The surface this binder covers on calmodulin is a pair of hydrophobic pockets, one in each lobe, lined with methionine and phenylalanine and rimmed with glutamate. The binder is a minibinder of 72 residues whose first helix lies mainly against the N-terminal lobe and whose second lies mainly against the C-terminal lobe. The structures and binding changes described here are computational predictions, not observations.

Target sequence: MADQLTEEQIAEFKEAFSLFDKDGDGTITTKELGTVMRSLGQNPTEAELQDMINEVDADGNGTIDFPEFLTMMARKMKDTDSEEEIREAFRVFDKDGNGFISAAELRHVMTNLGEKLTDEEVDEMIREADIDGDGQVNYEEFVTMMMSK

Starting binder: LSEKFAEYLFQAFFSLPFFQYLLERYRRRKRRGDDDDEVEELEERLENPAATMIKELWLAWKAEREAERARQ

Computed backbone of the complex, before any changes:
Amino acid sequence: MADQLTEEQIAEFKEAFSLFDKDGDGTITTKELGTVMRSLGQNPTEAELQDMINEVDADGNGTIDFPEFLTMMARKMKDTDSEEEIREAFRVFDKDGNGFISAAELRHVMTNLGEKLTDEEVDEMIREADIDGDGQVNYEEFVTMMMSK
Amino acid sequence: LSEKFAEYLFQAFFSLPFFQYLLERYRRRKRRGDDDDEVEELEERLENPAATMIKELWLAWKAEREAERARQ
């Protein structure tokens, strides 16, 4: 049921897993997970890393092996309220709660937070997101557009 | 697959559960009526994973669009 990954997807995930399993022992520790997340611009605490691993670590041994990694990926791909989660992500930046983010604020967010986009990449995003060209982004419609295709 | 693609896959994988983790803590504190320094800290900490999720979705959409155009 939850194991509907293609052979190609499994190979892609195994390759990704191997980037972080440098010892080749088939596991990822909280320390390795923290290193990966910090390289991606996140800043979890050790307790937060442990809490996240505990959610998926059926054995409770504090590591993630490849079968557990696959199970998590399959669950995330199948069990998505991901459209709603993306809308929640936009709401973080919608200070008025009105369903819009200014183009200027979207540029600020995309160029300064997380792994940053270039100005050219943000120009493309704003062009697609600001359909009316009025400087305001209806992010619920933007999310629906990106996820429907 | 390039190393760049593997990095994007891991970003998507870890950003969503971390965002959900922080968001649940934030919602729990707001339901209790808390409005302290921890709530403000959580609001700030939500920004990086939220931005990452938005960026990864857009990059994935753009890549699929470019692949579709190449198949013409």
């Amino acid at each position: 049921m939850a194991d509907q990954l293609t052979e190609e997807q499994i190979a892609e995930f195994k390759e990704a897993f191997s980037l972080f399993d440098k010892d080749g022992d088939g596991t990822i520790t909280t320390k390795e997970l923290g290193t990966v997340m910090r390289s991606l611009g996140q800043n979890p605490t050790e307790a937060e890393l442990q809490d996240m691993i505990n959610e998926v670590d059926a054995d409770g041994n504090g590591t993630i092996d490849f079968p557990e990694f696959l199970t998590m990926m399959a669950r995330k791909m199948k069990d998505t309220d991901s459209e709603e989660e993306i809308r929640e992500a936009f709401r973080v930046f919608d200070k008025d709660g009105n369903g819009f983010i200014s183009a200027a604020e979207l540029r600020h967010v995309m160029t300064n937070l997380g792994e940053k986009l270039t100005d050219e990449e943000v120009d493309e995003m704003i062009r697609e997101a600001d359909i009316d060209g009025d400087g305001q982004v209806n992010y619920e419609e933007f999310v629906t557009m990106m996820m429907s295709k | 697959l390039s190393e760049k693609f593997a990095e994007y896959l891991f970003q998507a994988f870890f950003s969503l559960p971390f965002f959900q983790y922080l968001l649940e803590r934030y919602r729990r504190r707001k339901r209790r009526g808390d409005d302290d320094d921890e709530v403000e800290e959580l609001e700030e900490r939500l920004e990086n994973p939220a931005a990452t999720m938005i960026k990864e979705l857009w990059l994935a959409w753009k890549a699929e669009r470019e692949a579709e155009r190449a198949r013409q």

Each mutant is built on the best design so far, the working design, and compared with it. Residues belong to the binder unless marked as the target's.

For the L9A/F18Y/F19Y/E47L mutant, we'd expect weaker binding than for the starting design. Leu9, in the first helix, rests on target Phe13, a contact that alanine is too short to keep. Tyr18 adds a hydrogen bond to target Glu48, while Tyr19 trades packing against target Glu88 for a bond to the backbone of target Ala89. Leu47 sits on target Phe93 as the glutamate did. The new bonds may not repay the lost packing.

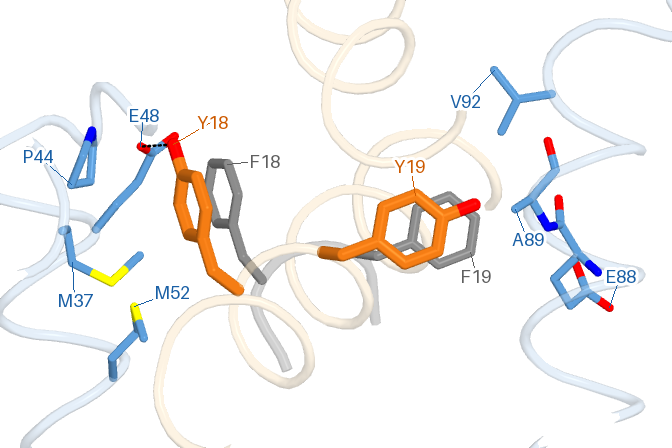
F18Y and F19Y near target Met37, Glu48, Glu88 and Ala89, with old side chains gray, new ones orange and target residues blue. In every panel, a dashed line is a polar contact in that particular model; the text counts only contacts that most of the models share.

With F10I/Q11R/F19Y/W58F included, the binder is predicted to fall far short of the working design. No reliable complex emerges, so only the old contacts can guide us. Phe10 lies against target Ala16, Phe17 and Phe20, Gln11 against target Leu40, and Trp58 against target Glu124, Met125, Phe142 and Met146. Shrinking an aromatic in each lobe at once could loosen both helices, though the added charge or hydroxyl may also contribute.

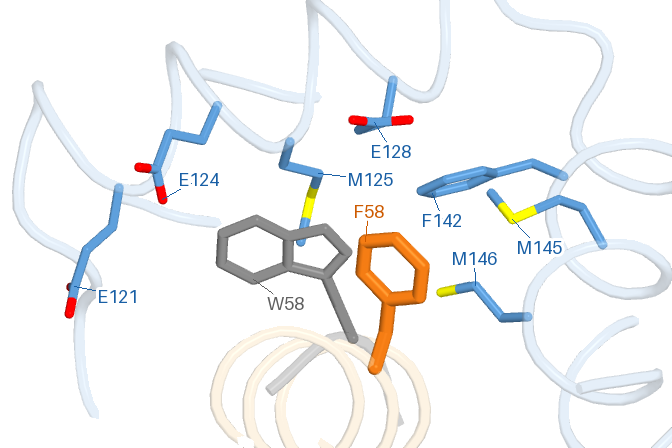
W58F, laid onto the earlier design's pose, among target Glu124, Met125, Phe142 and Met146.

L23D/A50S/W58F/L59N modifies the binder next, and its predicted affinity falls steeply, again without a trustworthy pose. Asp23 would put a negative charge where leucine meets target Glu88. Ser50 would bring a hydroxyl against target Ala89, Val92 and Phe93, and Asn59 would replace a hydrophobic contact with target Leu117. W58F has now figured in both collapses, which makes it suspect without isolating it.

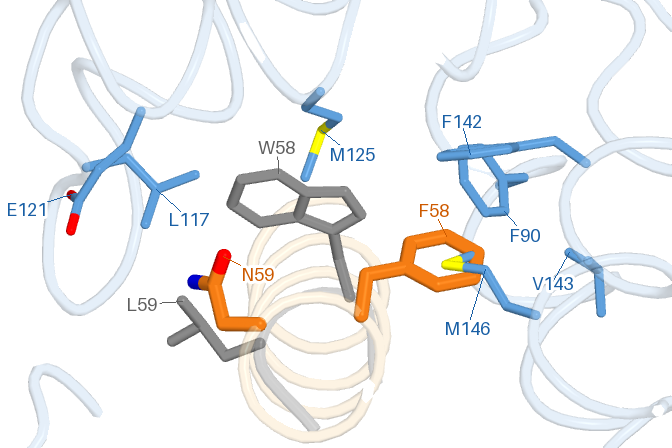
W58F and L59N, laid onto the earlier design's pose, near target Leu117, Met125, Phe142 and Met146.

F10H/F18L/K55R probably leaves the binder holding the target about as tightly. His10 makes no lasting contact, and Leu18 keeps target Met37 and Gln42 but no longer reaches target Pro44 or Met52. In the second helix, Arg55 gives up packing on target Met110 and forms a salt bridge with target Glu115. That may offset the losses, or the two phenylalanines may matter less than they appear to.

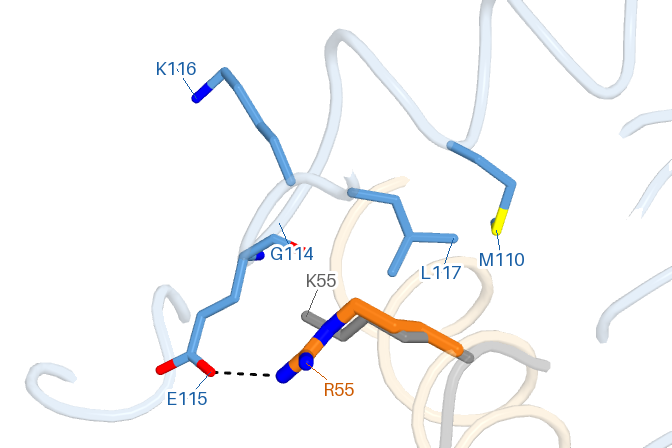
K55R beside target Met110, Glu115 and Leu117.

Next comes E7Q/E47D/A50P, and the prediction is a large loss of affinity, with no dependable structure. Glu7 only grazes target Leu40, and aspartate at 47 would offer less to target Phe93 than glutamate does. Proline is the likeliest culprit, since it lacks the amide hydrogen a helix uses and could distort the backbone where Ala50 meets the C-terminal lobe.

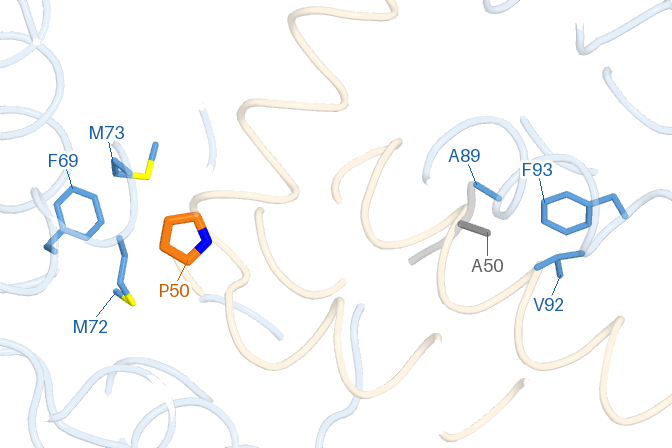
A50P, laid onto the earlier design's pose, near target Ala89, Val92 and Phe93.

For F13Y/P17D/Y21M/P49S, we'd expect stronger binding, and this mutant becomes the working design. Tyr13 shifts away from target Phe69, keeping target Met73 and reaching target Lys76 and Met77. Pro17 hardly met the target, whereas Asp17 forms a salt bridge with target Lys76, albeit close to the like charge of target Glu85. Met21 loses the hydrogen bond to target Asp51, and Ser49 only brushes target Gln42. Removing two prolines from helices may help as much as the new contacts do, but these effects cannot be separated.

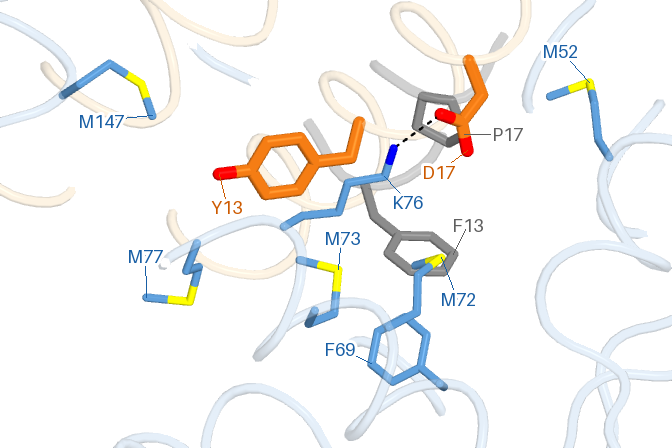
F13Y and P17D near target Met52, Met73, Lys76 and Met77.

Carrying L1M/F14I/Y18 in place of Phe18, that is L1M/F14I/F18Y, the binder is predicted to outbind the working design, so these mutations are kept too. Tyr18 preserves the ring's packing on target Met37, Gln42, Pro44 and Met52 and hydrogen-bonds to target Glu48, a good match for a pocket with an acidic edge. Ile14 lies on target Leu33 and Met37, giving up the phenylalanine's reach to target Met52, Ile64 and Met72. Met1 just grazes target Glu12. F18Y was also in the first, losing mutant, so its bond alone does not guarantee a gain.

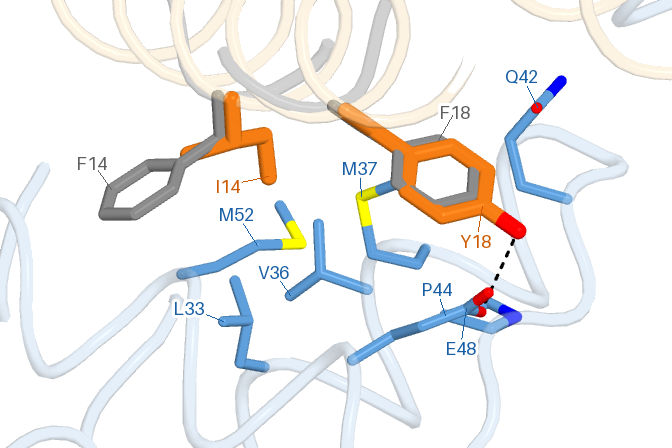
F18Y and F14I against target Leu33, Met37, Pro44, Glu48 and Met52.

Through M1I/L23M/A50L/L59M, the binder's modelled affinity drops sharply. The contacts explain this poorly: Ile1 gains packing on target Gln9 and Glu12, Leu50 adds target Val92 to the alanine's neighbours, and positions 23 and 59 were marginal anyway. However, Phe19 and Arg27 both lose target Glu88, so the larger residue at 50 may be nudging that target helix away. Serine, proline and leucine here have each accompanied a large loss, always alongside other mutations.

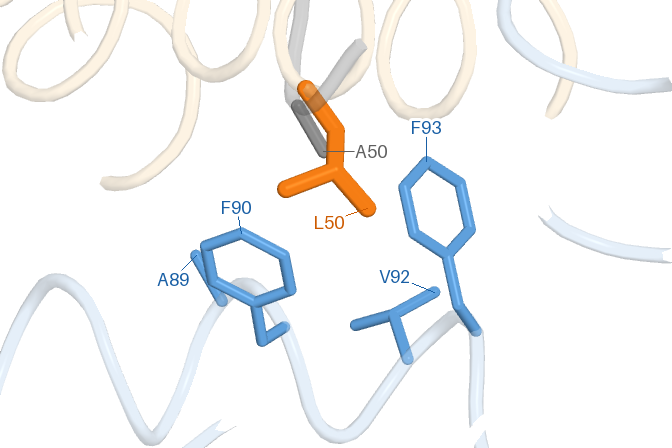
A50L against target Ala89, Phe90, Val92 and Phe93.

E3H/M53N/E56S/R65Y probably leaves the binder attached less tightly. His3 stays on target Glu15 and removes a like-charge pairing, which ought to help. But Asn53 scarcely reaches target Ile86, where methionine packed, and Ser56 nearly lets go of target Leu40. Tyr65 forfeits the arginine's salt bridges to target Glu124 and Glu128. These second-helix losses plausibly outweigh any relief at position 3.

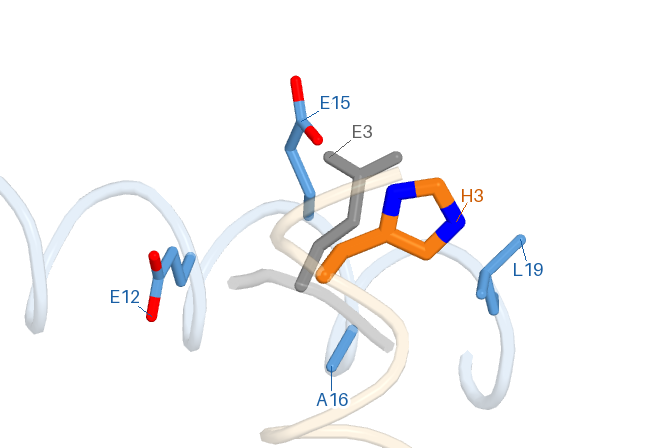
E3H near target Glu12, Glu15, Ala16 and Leu19.

For E3M/I14W/Q20K, the prediction is essentially no change in affinity. Trp14 reaches much further into the N-terminal pocket than isoleucine, meeting target Met52, Ile53, Val56, Ile64 and Met72. Met3 adds target Leu19, and Lys20 forms a salt bridge with target Glu85 at the price of approaching target Lys76. A fuller pocket brings no net benefit here, and the contacts do not show why.

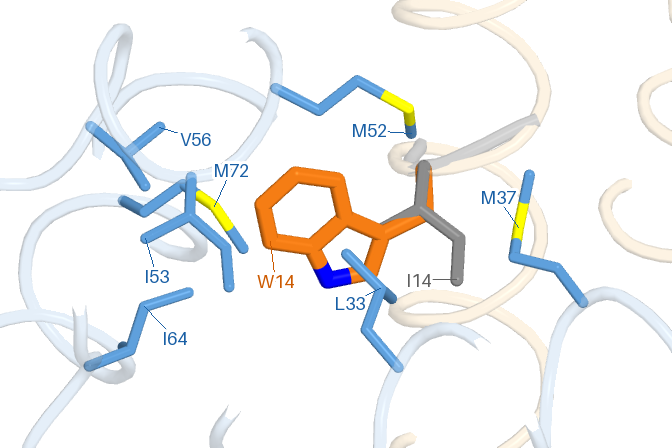
I14W among target Leu33, Met52, Ile53, Val56, Ile64 and Met72.

We'd expect E43F/L59R/W61Y to bind on par with the working design. Arg59 turns a glancing contact into a salt bridge with target Glu121, while Phe43 merely skims target Val92. Tyr61 holds target Met145 and Met146 but loses target Glu128, and Thr52, Lys55 and Trp58 each drop a hydrogen bond. Gains and losses seem to cancel, and a smaller ring appears acceptable at 61.

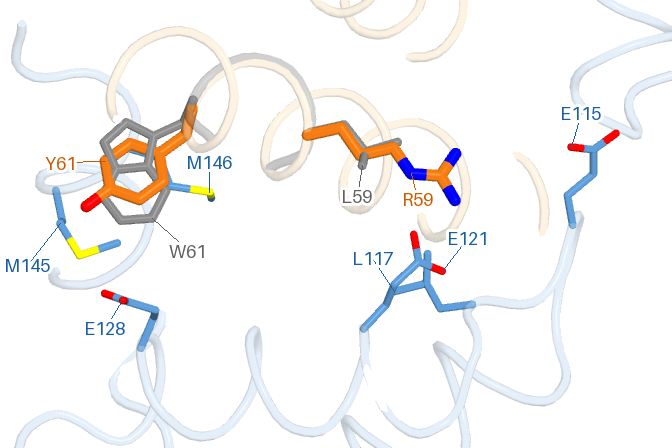
W61Y and L59R near target Glu121, Glu128, Met145 and Met146.

With E3L/E7T/F10T/L57A included, the binder should track the working design closely. Leu3 stays on target Glu15, and Thr7 loosens the contact with target Leu19. Thr10 still meets target Phe20, Phe69 and Met73, losing only target Met72, and Ala57 keeps target Ile86 and Met146 while losing target Met147. Perhaps calmodulin's flexible methionines adjust around smaller partners. Together with the histidine result, this suggests that position 10 does not need phenylalanine.

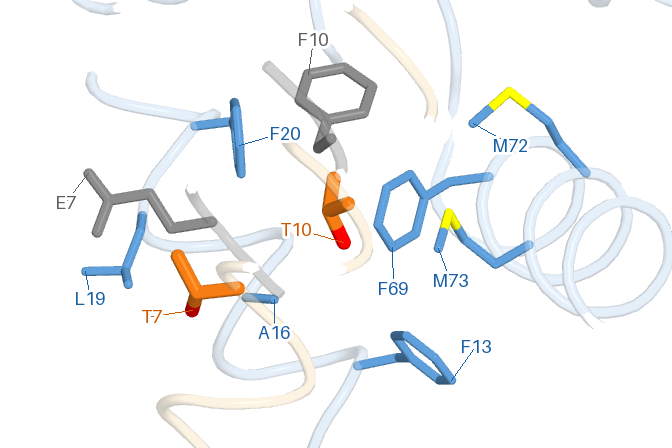
F10T and E7T near target Leu19, Phe20, Phe69, Met72 and Met73.

Under E3D/E7A/R27K, predicted affinity holds steady. Asp3 remains near the like charge of target Glu15, and Ala7 touches target Phe20 where glutamate lay on target Leu19. Lys27 keeps the salt bridge with target Glu88, so either basic residue seems to serve on this rim.

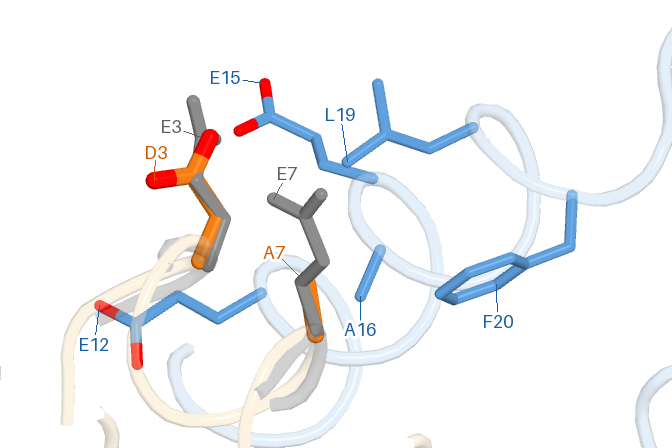
E3D and E7A near target Glu15, Leu19 and Phe20.

M1I/A6M/S49H/L57Y probably weakens the binder's hold. Ile1 drifts off the target, yet Met6 adds target Glu12 and His49 hydrogen-bonds to target Gln42. Tyr57 keeps target Ile86 and Met147 but swaps target Met146 for Ser82. Elsewhere, Leu16 loses target Ile86, and Tyr13 loses its bond to the backbone of target Lys76. Since alanine was tolerated at 57, a bulky polar ring may be crowding this site.

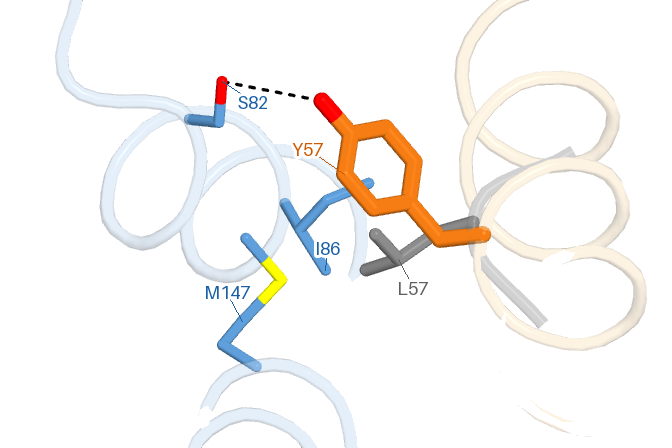
L57Y near target Ser82, Ile86 and Met147, with the old binder laid onto the new pose.

Then there is A6V/E7D/S49V/I54L, predicted to lose affinity. The local contacts say little about why. Leu54 meets target Phe90, Phe93 and Met110 just as isoleucine does, Val6 adds target Ala16, Val49 settles on target Gln42, and only Asp7 loosens its grip, on target Leu19. Nearby, Asn48 loses a hydrogen bond to target Gln42 and Thr52 its packing on target Leu40. Valine and aspartate are also mediocre helix formers, which may contribute.

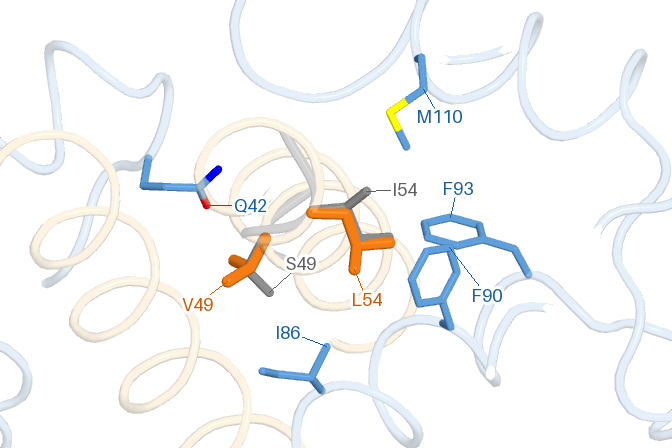
I54L and S49V near target Gln42, Phe90, Phe93 and Met110.

For D17Q/Q20M/E47Q, we'd expect binding much like the working design's. Gln17 abandons the salt bridge with target Lys76, escapes the repulsion from target Glu85, and hydrogen-bonds to target Glu55 and the backbone of target Met52. Met20 and Gln47 keep their predecessors' packing on target Glu85 and Phe93, respectively. The Asp17 salt bridge therefore looks replaceable.

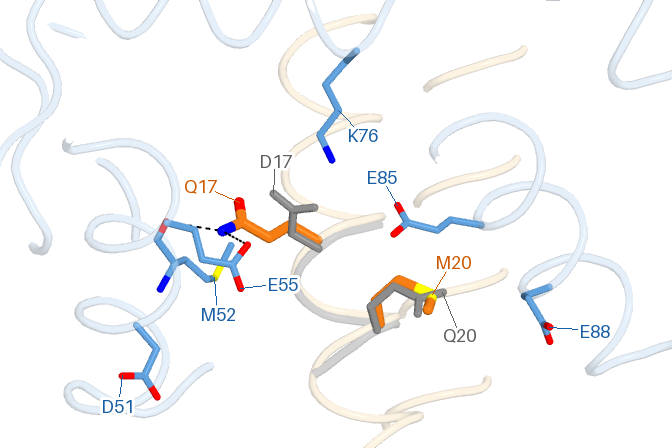
D17Q and Q20M near target Met52, Glu55, Lys76 and Glu85.

With E3A/E7V/I14T/D17E in place, the binder is again predicted to match the working design. Ala3 sheds the charge beside target Glu15, Val7 moves onto target Ala16 and Phe20, and Thr14 keeps target Leu33 but not Met37. Glu17 leaves target Lys76 for target Met52 and the like-charged Glu55. As it fares no worse, the earlier gain may owe more to removing Pro17 than to any particular replacement.

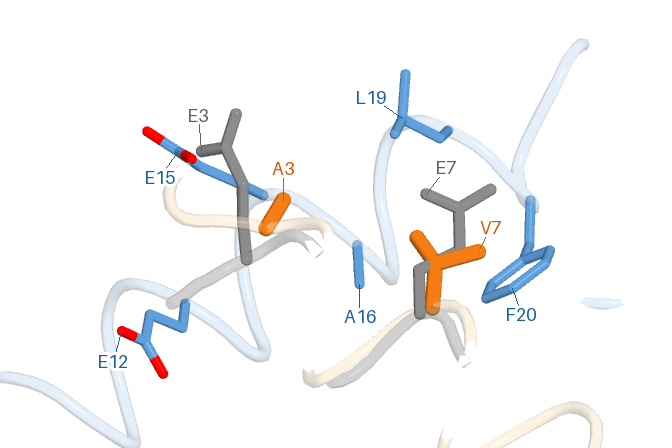
E3A and E7V near target Glu15, Ala16, Leu19 and Phe20.

The best design overall thus combines F13Y/P17D/Y21M/P49S with L1M/F14I/F18Y. It is predicted to bind far better than the starting design, with a confidently modelled interface.

Final binder: MSEKFAEYLFQAYISLDYFQMLLERYRRRKRRGDDDDEVEELEERLENSAATMIKELWLAWKAEREAERARQ

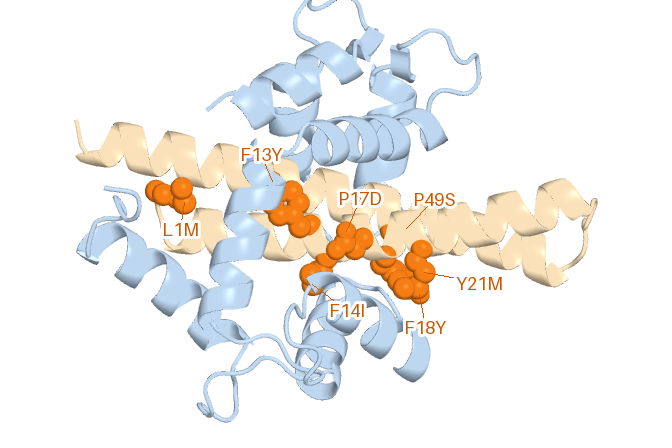
The whole final complex, with the target pale blue, the binder pale orange and the side chains that differ from the start as orange spheres.

What the predictions favor against calmodulin is a hydrophobic face on each helix, edged with basic residues, although no mutation was tested alone. The C-terminal lobe looks the more demanding. It favors a small alanine at 50, methionine at 53, isoleucine at 54 and tryptophan at 58, with leucine or alanine at 57 and an aromatic at 61. Around the acidic rim, the favored design keeps Arg25 and Arg45 for target Glu48, a basic residue at 27 for target Glu88, and Lys62 and Arg65 for target Glu124 and Glu128.

In the N-terminal lobe, the predictions favor leucine at 9, tyrosine at 13 and 18, and a polar residue instead of proline at 17, with Phe19 reaching across to the other lobe. Positions 3, 7, 10 and 14 accept varied side chains, and extra bulk at 14 brings no evident gain. The changes to avoid are proline within the helices, replacing Ala50, shrinking Trp58, a large ring at 57, and stripping the second helix of its hydrophobic packing and salt bridges.